The target was the AbiEi antitoxin C-terminal domain-containing protein from Rhodococcus.

Target sequence: MDETRESDLRERALRERAGVQDGYFTAGQARSCGYSAEEMADAVVAGSWSQPDPGLFRLAPWRSGDLDDVARCCVRLDGAVVSHQSAAELHGLGHLHPSFLHVTASEEAHLRLDRVAVHHHDLGAGDTEHTGAFRITTPLRTVLDLAEGGVSQWVLDEVVGDGLAIGRLDRDELQAGSDGSTPRVRQRVRRALSAWA

Starting antibody Fv, with heavy (HC) and light (LC) chains each numbered sequentially: VH: EVQLVQSGGGLVKPGGSLRLSCAASGIFDFFRDMSWVRQAPGKGLEWVSVIEDDGSTYYADSVKGRFTISRDNSKNTLYLQMNSLRAEDTAVYYCARHKGYRGRRTGFSYWGQGTLVTVSS VL: DIQMTQSPSSLSASVGDRVTITCRASQSIKNFLNWYQQKPGKAPKLLIYAARRLFSGVPSRFSGSGSETEFTLTISSLHPDDFATYYCQQSILNSPATFGQGTKVEIK

Folding the sequences together gives this model.
């Protein structure tokens, strides 16, 4: 009775984790839920988990999407966050239409993935939000990332203008956020705000 | 480029049923609000239904209780199940995608090609 | 329950003309007003969102203005490709997402 209840709680914890990652989870995440290496191997053999990559698992059955989906990439890159051009596209800001998936990952994430552009920066809890399947930078963080990067001022102006027009950005918050950034970022954001006026 | 490809229309008798499908391409299409909009022959555009990014559904009064919007994330497909069809449901039906993954207070950025539904005895 | 009323319901114009279409909301919708163009047998295309912002690829001869309850779509110099029906649509509410009745722009 007590062992059955503990097993049920462990499975619920795992399903909660996997549920916000499109069914994916790492060996480390399963270990944090209380699974041993032997239990993970048994779950794969039994067919209750699949293992699409080394150290990466998925609950089985899970409804299949594209093999190279965003959630899989984010989990493989140690909890990477969709950012830059891809975050702007997802937020509906500007007209970037990126051909690469842009993510921000910790400095320790060195895995190379096809058609994925990895940026290495620290992100705080206030810099991200959850989409239901993966994390994404907030509109504010997205603007700051783009302003730091190589996108044209025209692109940045459109992103900022869209965010203000649809209520996803606030002028004062954007100014305050840029004031805490490099002089280049601050200048580019100031120009975008002036183009809005 | 984003494409919304529709299927499932046709001729049906009053009281009958049809299911419309709208297949989407693109990286995050099913993390966005998606809608059905219809247009009766020679008439204007009428919103029918929306499914929001959190799965909440809403319907125009004219179809409430008869139509059900749903989606299948694994197939990247939006559905409209239409039951108890009436002559006034005769229209071209469009699926439409909002601009962001939380497309609230935005326009319909992309539209399917339209599917004709004819309800006639 | 927001009513969207367009004016005029139709108009005749020549290539090169300036065309103005108005849209009135029954209550304030702030700047959450969109404009669409539709040609016969085709799906609508988004022209303008948030009252005045041009969607990707829309020619600069199209412009939008207004706020609250009164909105205007202007075509500064009409092109042959612009003969179509135009719809406004409020997006302050997603349910219902109310459209205006349409304005048909015809060749004179």
């Amino acid at each position: 009775m007590d062992e059955t209840r503990e097993s049920d709680l462990r499975e619920r914890a795992l399903r909660e984790r996997a549920g916000v990652q499109d069914g994916y989870f790492t060996a480390g995440q399963a270990r944090s839920c209380g699974y041993s290496a032997e239990e993970m191997a048994d779950a794969v053999v039994a067919g209750s988990w699949s293992q699409p990559d080394p150290g990466l698992f998925r609950l089985a059955p899970w409804r299949s999407g594209d093999l190279d989906d965003v959630a899989r990439c984010c989990v493989r890159l140690d909890g990477a966050v969709v950012s830059h051009q891809s975050a702007a596209e997802l937020h509906g800001l500007g007209h970037l239409h990126p051909s690469f998936l842009h993510v921000t990952a910790s400095e320790e994430a060195h895995l190379r993935l096809d058609r994925v552009a990895v940026h290495h920066h620290d992100l705080g809890a206030g810099d991200t939000e959850h989409t239901g399947a993966f994390r994404i930078t907030t509109p504010l963080r997205t603007v700051l990332d783009l302003a730091e990067g190589g996108v044209s001022q025209w692109v940045l102006d459109e992103v900022v203008g869209d965010g203000l027009a649809i209520g996803r950005l606030d002028r004062d918050e954007l100014q305050a956020g840029s004031d805490g950034s490099t002089p280049r970022v601050r200048q580019r954001v100031r120009r975008a705000l002036s183009a809005w006026a | 480029e984003v494409q919304l490809v529709q299927s499932g229309g046709g001729l049906v008798k009053p009281g009958g049923s049809l299911r419309l499908s709208c297949a989407a391409s693109g990286i995050f299409d099913f993390f966005r609000d998606m809608s059905w909009v219809r247009q009766a022959p020679g008439k204007g555009l009428e919103w029918v239904s929306v499914i929001e990014d959190d799965g909440s559904t809403y319907y125009a009064d004219s179809v409430k209780g008869r139509f059900t919007i749903s989606r299948d994330n694994s197939k990247n497909t939006l559905y409209l199940q239409m039951n108890s069809l009436r002559a006034e449901d005769t229209a071209v039906y469009y699926c439409a995608r909002h601009k962001g993954y939380r497309g609230r207070r935005t326009g319909f950025s992309y539209w399917g090609q339209g599917t004709l539904v004819t309800v006639s005895s | 329950d927001i009513q969207m009323t367009q004016s005029p319901s139709s108009l005749s114009a020549s290539v090169g003309d300036r065309v103005t279409i108005t849209c009135r909301a029954s209550q304030s919708i702030k700047n959450f007003l969109n404009w669409y163009q539709q040609k016969p047998g085709k799906a609508p295309k988004l022209l303008i969102y948030a009252a005045r912002r041009l969607f990707s690829g829309v020619p600069s001869r199209f412009s939008g203005s207004g706020s609250e309850t009164e909105f205007t779509l202007t075509i500064s110099s009409l092109h042959p490709d612009d003969f179509a029906t135009y719809y406004c649509q409020q997006s302050i509410l997603n349910s219902p997402a109310t459209f205006g009745q349409g304005t048909k722009v015809e060749i004179k």

All structures were computed models, and all binding outcomes were predictions drawn from them rather than measurements.

## Round 1: HC Phe30Gln

Introducing HC Phe30Gln, in CDR-H1, was predicted to lower binding sharply relative to the starting design, the initial baseline. The phenylalanine had made no stable target contact, yet the mutant could not be placed reliably on the target. Lost contacts therefore did not explain the result.

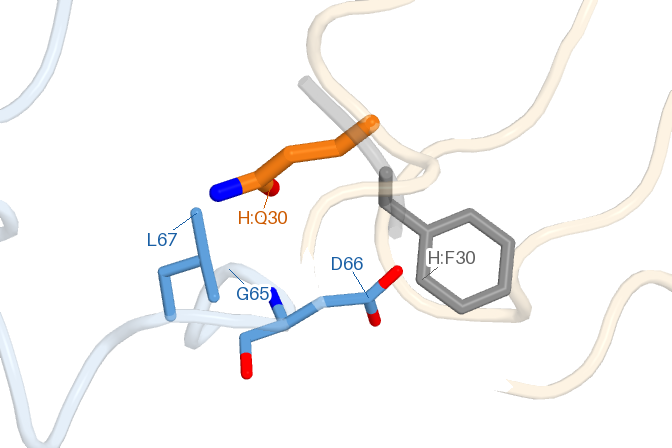
HC Phe30Gln near target Gly65, Asp66 and Leu67, with the old side chain in gray, the new in orange and target residues in blue. Dashes in these pictures mark polar contacts in a single prediction; the description keeps to bonds found in a majority of the models.

## Round 2: HC Arg32Tyr

With HC Arg32Tyr, also in CDR-H1, predicted affinity fell. The arginine had hydrogen-bonded to the backbone of target Glu89, in a helix. Tyrosine can also donate a hydrogen bond, but it is uncharged and less flexible, and here no dependable binding mode emerged. The baseline was retained.

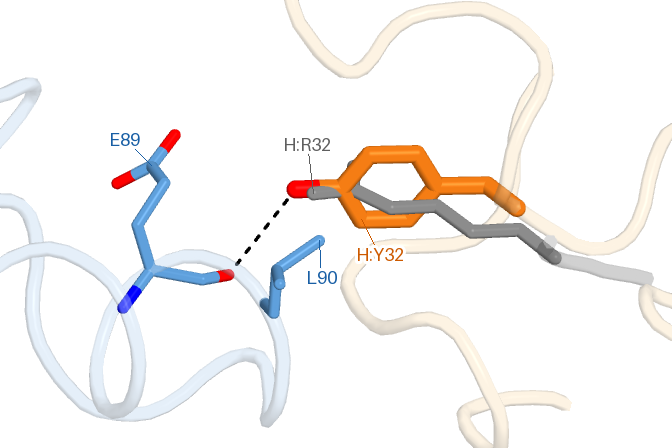
HC Arg32Tyr beside target Glu89 and Leu90.

## Round 3: HC Arg102Leu

The HC Arg102Leu mutant looked like a large step backward in predicted binding. In CDR-H3, the arginine had formed a salt bridge with target Glu129 and a hydrogen bond to the backbone of His130, both in a strand. A leucine side chain can supply neither, which plausibly explained why the mutant's placement was uncertain. It was discarded.

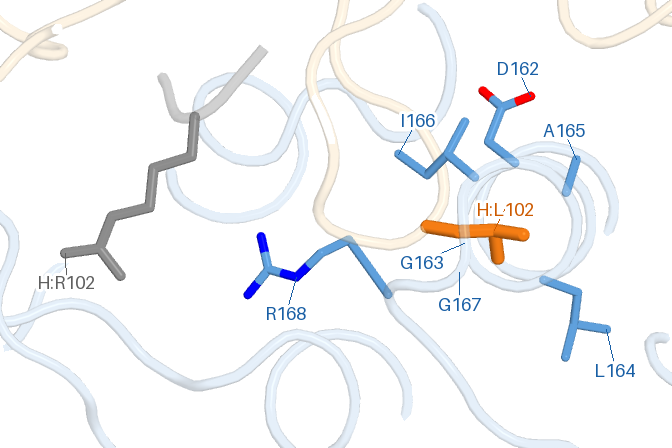
HC Arg102Leu, laid onto the earlier design's pose, near target Ala165, Ile166, Gly167 and Arg168.

## Round 4: HC Lys99His

Carrying HC Lys99His, the binder was expected to underperform the baseline badly. This CDR-H3 lysine had lain against target Gly92, hydrogen-bonded to the backbones of Gly92 and Gly94, and formed a salt bridge with Asp162. Histidine, shorter and mostly neutral, probably could not span these partners, and no convincing complex was obtained. The lysine stayed.

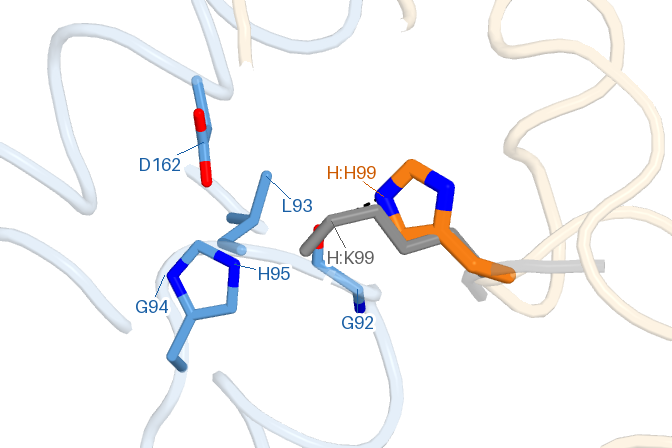
HC Lys99His near target Gly92, Gly94 and Asp162.

## Round 5: HC Asp29Ser, HC Arg32Tyr and LC Phe55Gln

HC Asp29Ser, HC Arg32Tyr and LC Phe55Gln were modeled together and appeared to enhance binding. Neither residue at HC position 29 touched the target consistently. HC Tyr32 preserved the hydrogen bond to the backbone of target Glu89 and added packing against Leu90. In CDR-L2, LC Gln55 hydrogen-bonded to target His95, where the phenylalanine had only packed.

Because HC Arg32Tyr alone had been unfavorable, its effect seemed to depend on its companions, and no single mutation could be credited. The triple mutant became the baseline.

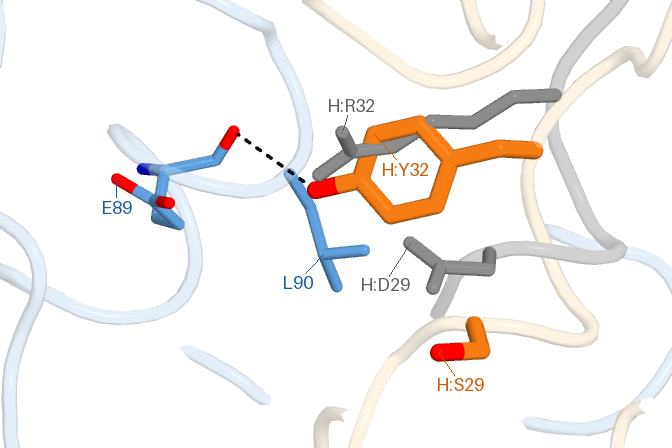
HC Arg32Tyr and HC Asp29Ser, with target Glu89 and Leu90.

## Round 6: HC Phe30Gln

Introducing HC Phe30Gln into the new baseline was predicted to raise binding. The phenylalanine again had no lasting contact, while the glutamine grazed target Asp66 in a loop. HC Phe28 gained packing on target Phe134, whereas HC Lys99 lost its packing on His95 and LC Arg53 its packing on Trp196.

These small shifts hardly explained the gain. The reversal from round 1 suggested a dependence on the intervening mutations, perhaps the two in the same loop. This design became the baseline.

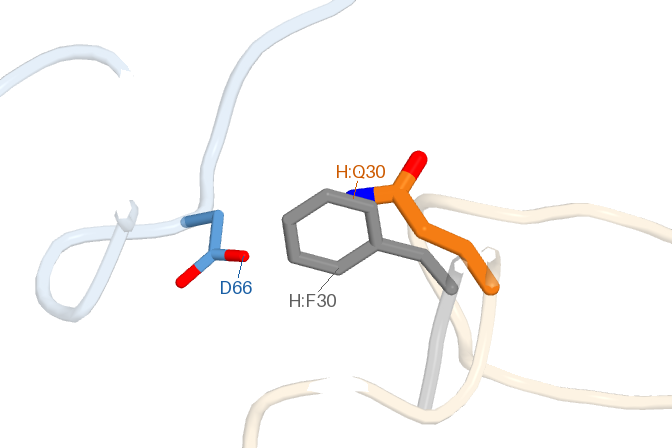
HC Phe30Gln beside target Asp66.

## Round 7: HC Tyr101Arg

With HC Tyr101Arg, in CDR-H3, predicted affinity stayed about where it was. Both residues made a main-chain hydrogen bond with target Leu90 and packed against Leu90 and Thr131. Arginine turned the hydrogen bond to target Glu129 into a salt bridge but gave up packing on His91, and HC Arg102 lost its bond to the His130 backbone. Gains and losses may have canceled, and the tyrosine was kept.

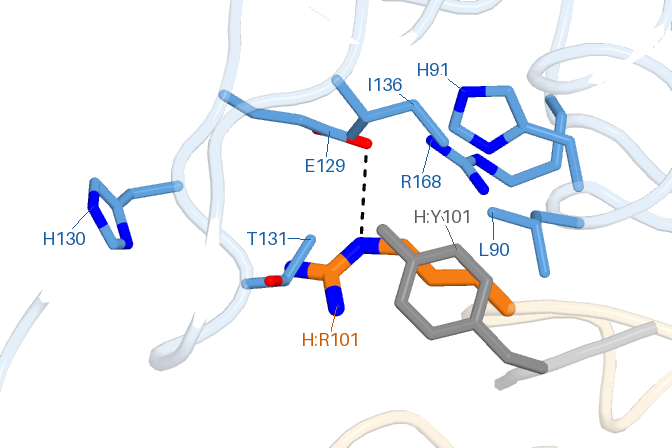
HC Tyr101Arg among target Leu90, His91, Glu129 and Thr131.

## Round 8: LC Leu54Ala

The LC Leu54Ala mutant looked equivalent to the baseline in predicted binding. Either side chain at this CDR-L2 position only brushed target His95, so shortening it presumably cost little. HC Asn76 gained a hydrogen bond to target Asp66 and LC Arg53 regained packing on Trp196, without evident benefit. The mutation was not adopted.

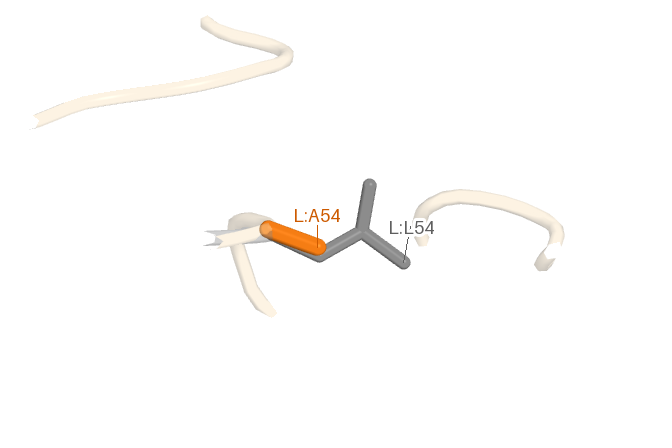
LC Leu54Ala, with no target residue close enough to be drawn.

## Round 9: HC Gly100Arg

With HC Gly100Arg included, the binder was expected to fall far short of the baseline. The glycine, in CDR-H3, had lightly touched target Leu90, His91 and Gly92, and the mutant had no well-defined position on the target. A large side chain may have lacked room there, or the loop may have needed backbone angles that favor glycine. The baseline stood.

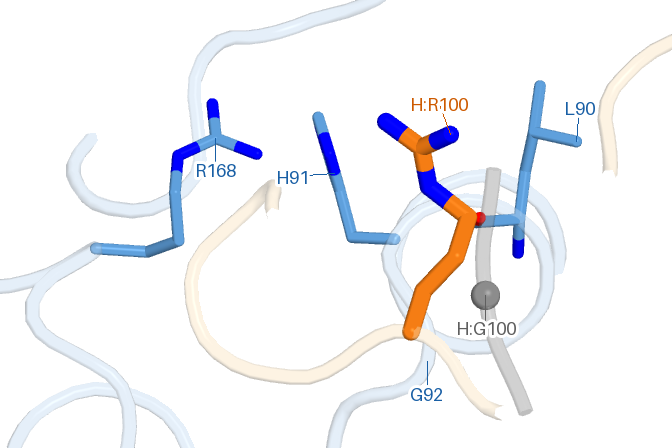
HC Gly100Arg, laid onto the earlier design's pose, near target Leu90, His91, Gly92 and Arg168.

## Round 10: LC Phe32Gly

When LC Phe32Gly was modeled, binding appeared essentially unaffected. The CDR-L1 phenylalanine had rested on target Ile166, a contact that glycine lost, while HC Lys99 recovered its packing on His95. The aromatic contact thus seemed dispensable, but its removal offered no advantage and was not carried forward.

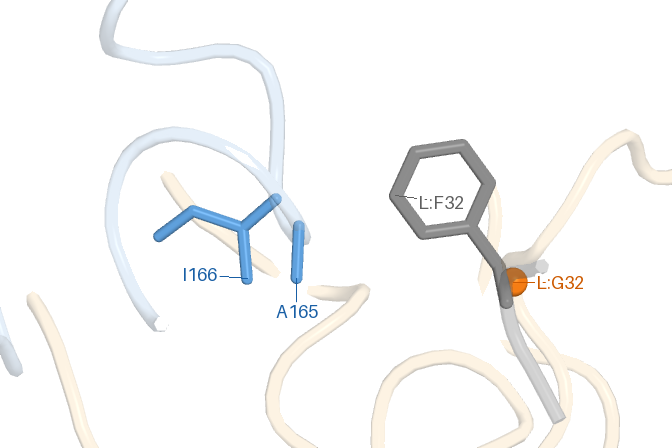
LC Phe32Gly near target Ala165 and Ile166.

## Round 11: HC Arg105Tyr

Introducing HC Arg105Tyr was predicted to leave binding intact. Neither side chain engaged the target steadily from this CDR-H3 position, which probably explained why an aromatic ring could replace a positive charge. The baseline was unchanged.

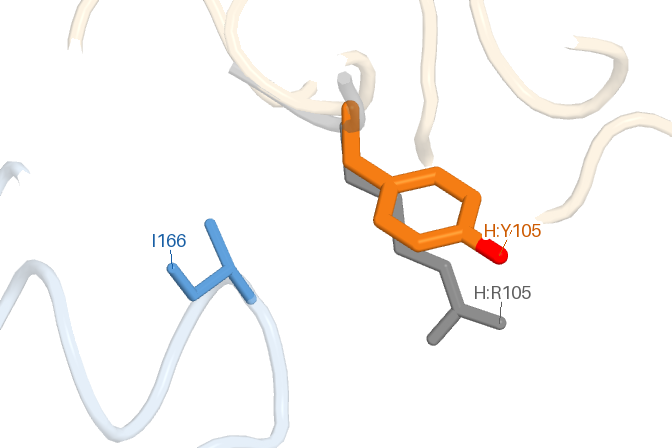
HC Arg105Tyr near target Ile166.

## Round 12: LC Ser56Pro

With LC Ser56Pro, computed affinity held roughly level. Serine and proline both packed against target His95, suggesting that this CDR-L2 contact needed neither a hydroxyl group nor a flexible backbone. The serine was retained.

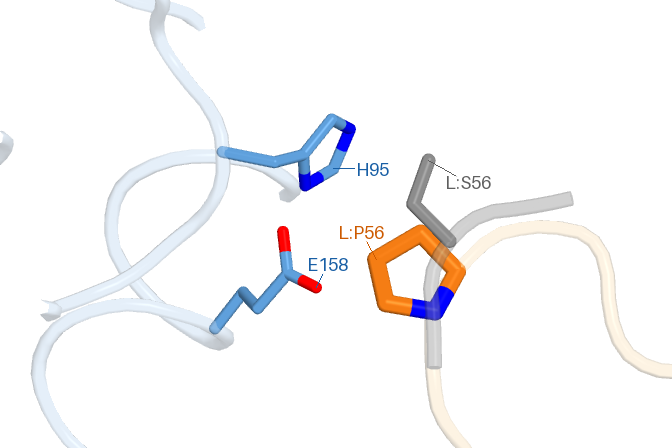
LC Ser56Pro with target His95 and Glu158.

## Round 13: HC Gly100Val, LC Asn31Tyr and LC Gln55Glu

The mutant combining HC Gly100Val, LC Asn31Tyr and LC Gln55Glu looked far weaker in predicted binding. In the baseline, HC Gly100 had skimmed target residues 90 to 92, LC Asn31 in CDR-L1 had hydrogen-bonded to the backbone of target Ala165, and LC Gln55 had only a glancing contact with target His95.

No reliable complex was available to show what replaced these contacts. Crowding at HC position 100 would have agreed with round 9, but a lost hydrogen bond or the added negative charge could also have contributed. All three mutations were dropped.

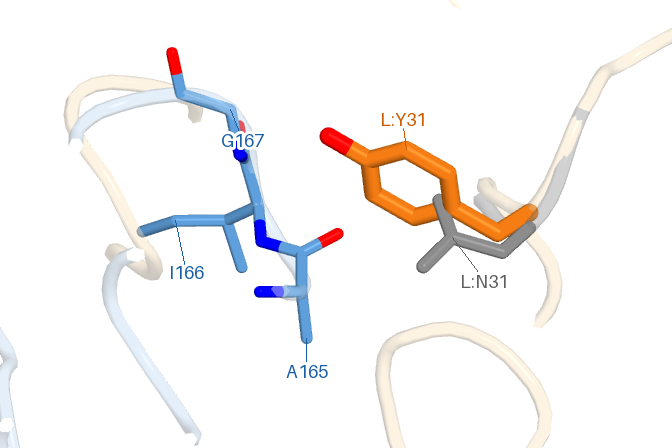
LC Asn31Tyr, laid onto the earlier design's pose, near target Ala165, Ile166 and Gly167.

## Round 14: HC Gly107Ile

Carrying HC Gly107Ile, the binder was predicted to outbind the baseline by a wide margin. The CDR-H3 glycine had made no persistent contact, and the isoleucine only just reached target Ala165 and Ile166, a nonpolar patch on a helix.

Larger changes occurred elsewhere. HC Ile27 gained packing on target Asp66 and Asp68, and HC Phe28 formed a main-chain hydrogen bond with Asp66. HC Tyr32 lost its packing on target Leu90, and HC Lys99 lost both contacts with Gly92. The branched side chain may have stiffened CDR-H3 and reseated the antibody, since its own contacts seemed too slight to explain the gain. The mutation was kept.

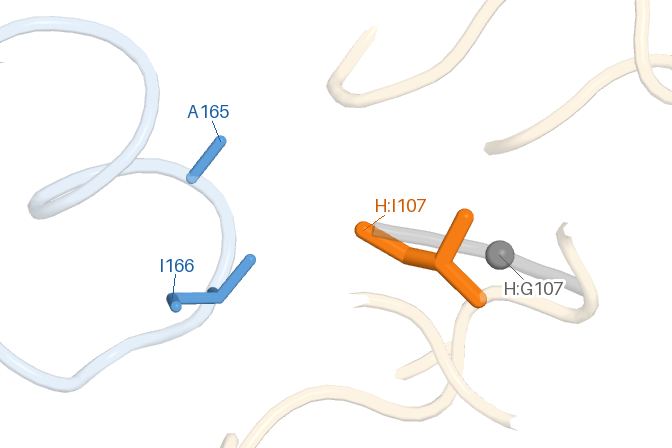
HC Gly107Ile near target Ala165 and Ile166, with the old binder laid onto the new pose.

## The resulting design and the target's preferences

The round 14 design was the best overall, with a confidently modeled interface and far stronger predicted binding than the start. It carried HC Asp29Ser, Phe30Gln, Arg32Tyr and Gly107Ile, and LC Phe55Gln.

Final sequence: VH: EVQLVQSGGGLVKPGGSLRLSCAASGIFSQFYDMSWVRQAPGKGLEWVSVIEDDGSTYYADSVKGRFTISRDNSKNTLYLQMNSLRAEDTAVYYCARHKGYRGRRTIFSYWGQGTLVTVSS VL: DIQMTQSPSSLSASVGDRVTITCRASQSIKNFLNWYQQKPGKAPKLLIYAARRLQSGVPSRFSGSGSETEFTLTISSLHPDDFATYYCQQSILNSPATFGQGTKVEIK

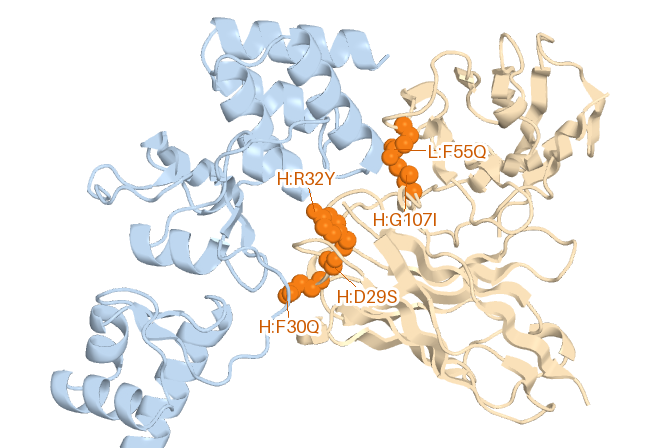
The final complex, with the target in pale blue, the binder in pale orange and side chains differing from the start as orange spheres.

The predictions favored aromatic side chains on the hydrophobic surface around target Leu90, supplied by HC Phe28, Phe31 and Tyr101, although arginine had served equally at HC position 101. They also favored positive charges opposite target acids: HC Arg102 at Glu129 and LC Arg53 at Asp162, the latter supported by a hydrogen bond from LC Tyr49. HC Gln30 and Tyr32 finally bonded to the backbones of target Gly65 and Leu90, respectively, but each had been unfavorable alone in the starting design.

In CDR-H3, the models favored glycine at HC position 100 and the branched, nonpolar isoleucine at 107. They preferred lysine to histidine at HC position 99, although the lysine finally packed only on target Ile166. LC positions 32, 54 and 56 tolerated the substitutions tried, as did HC position 105 before it came to lie against target Ala165 and Ile166. The changes to avoid, by these predictions, were added bulk at HC position 100 and loss of the long basic side chains at HC positions 99 and 102.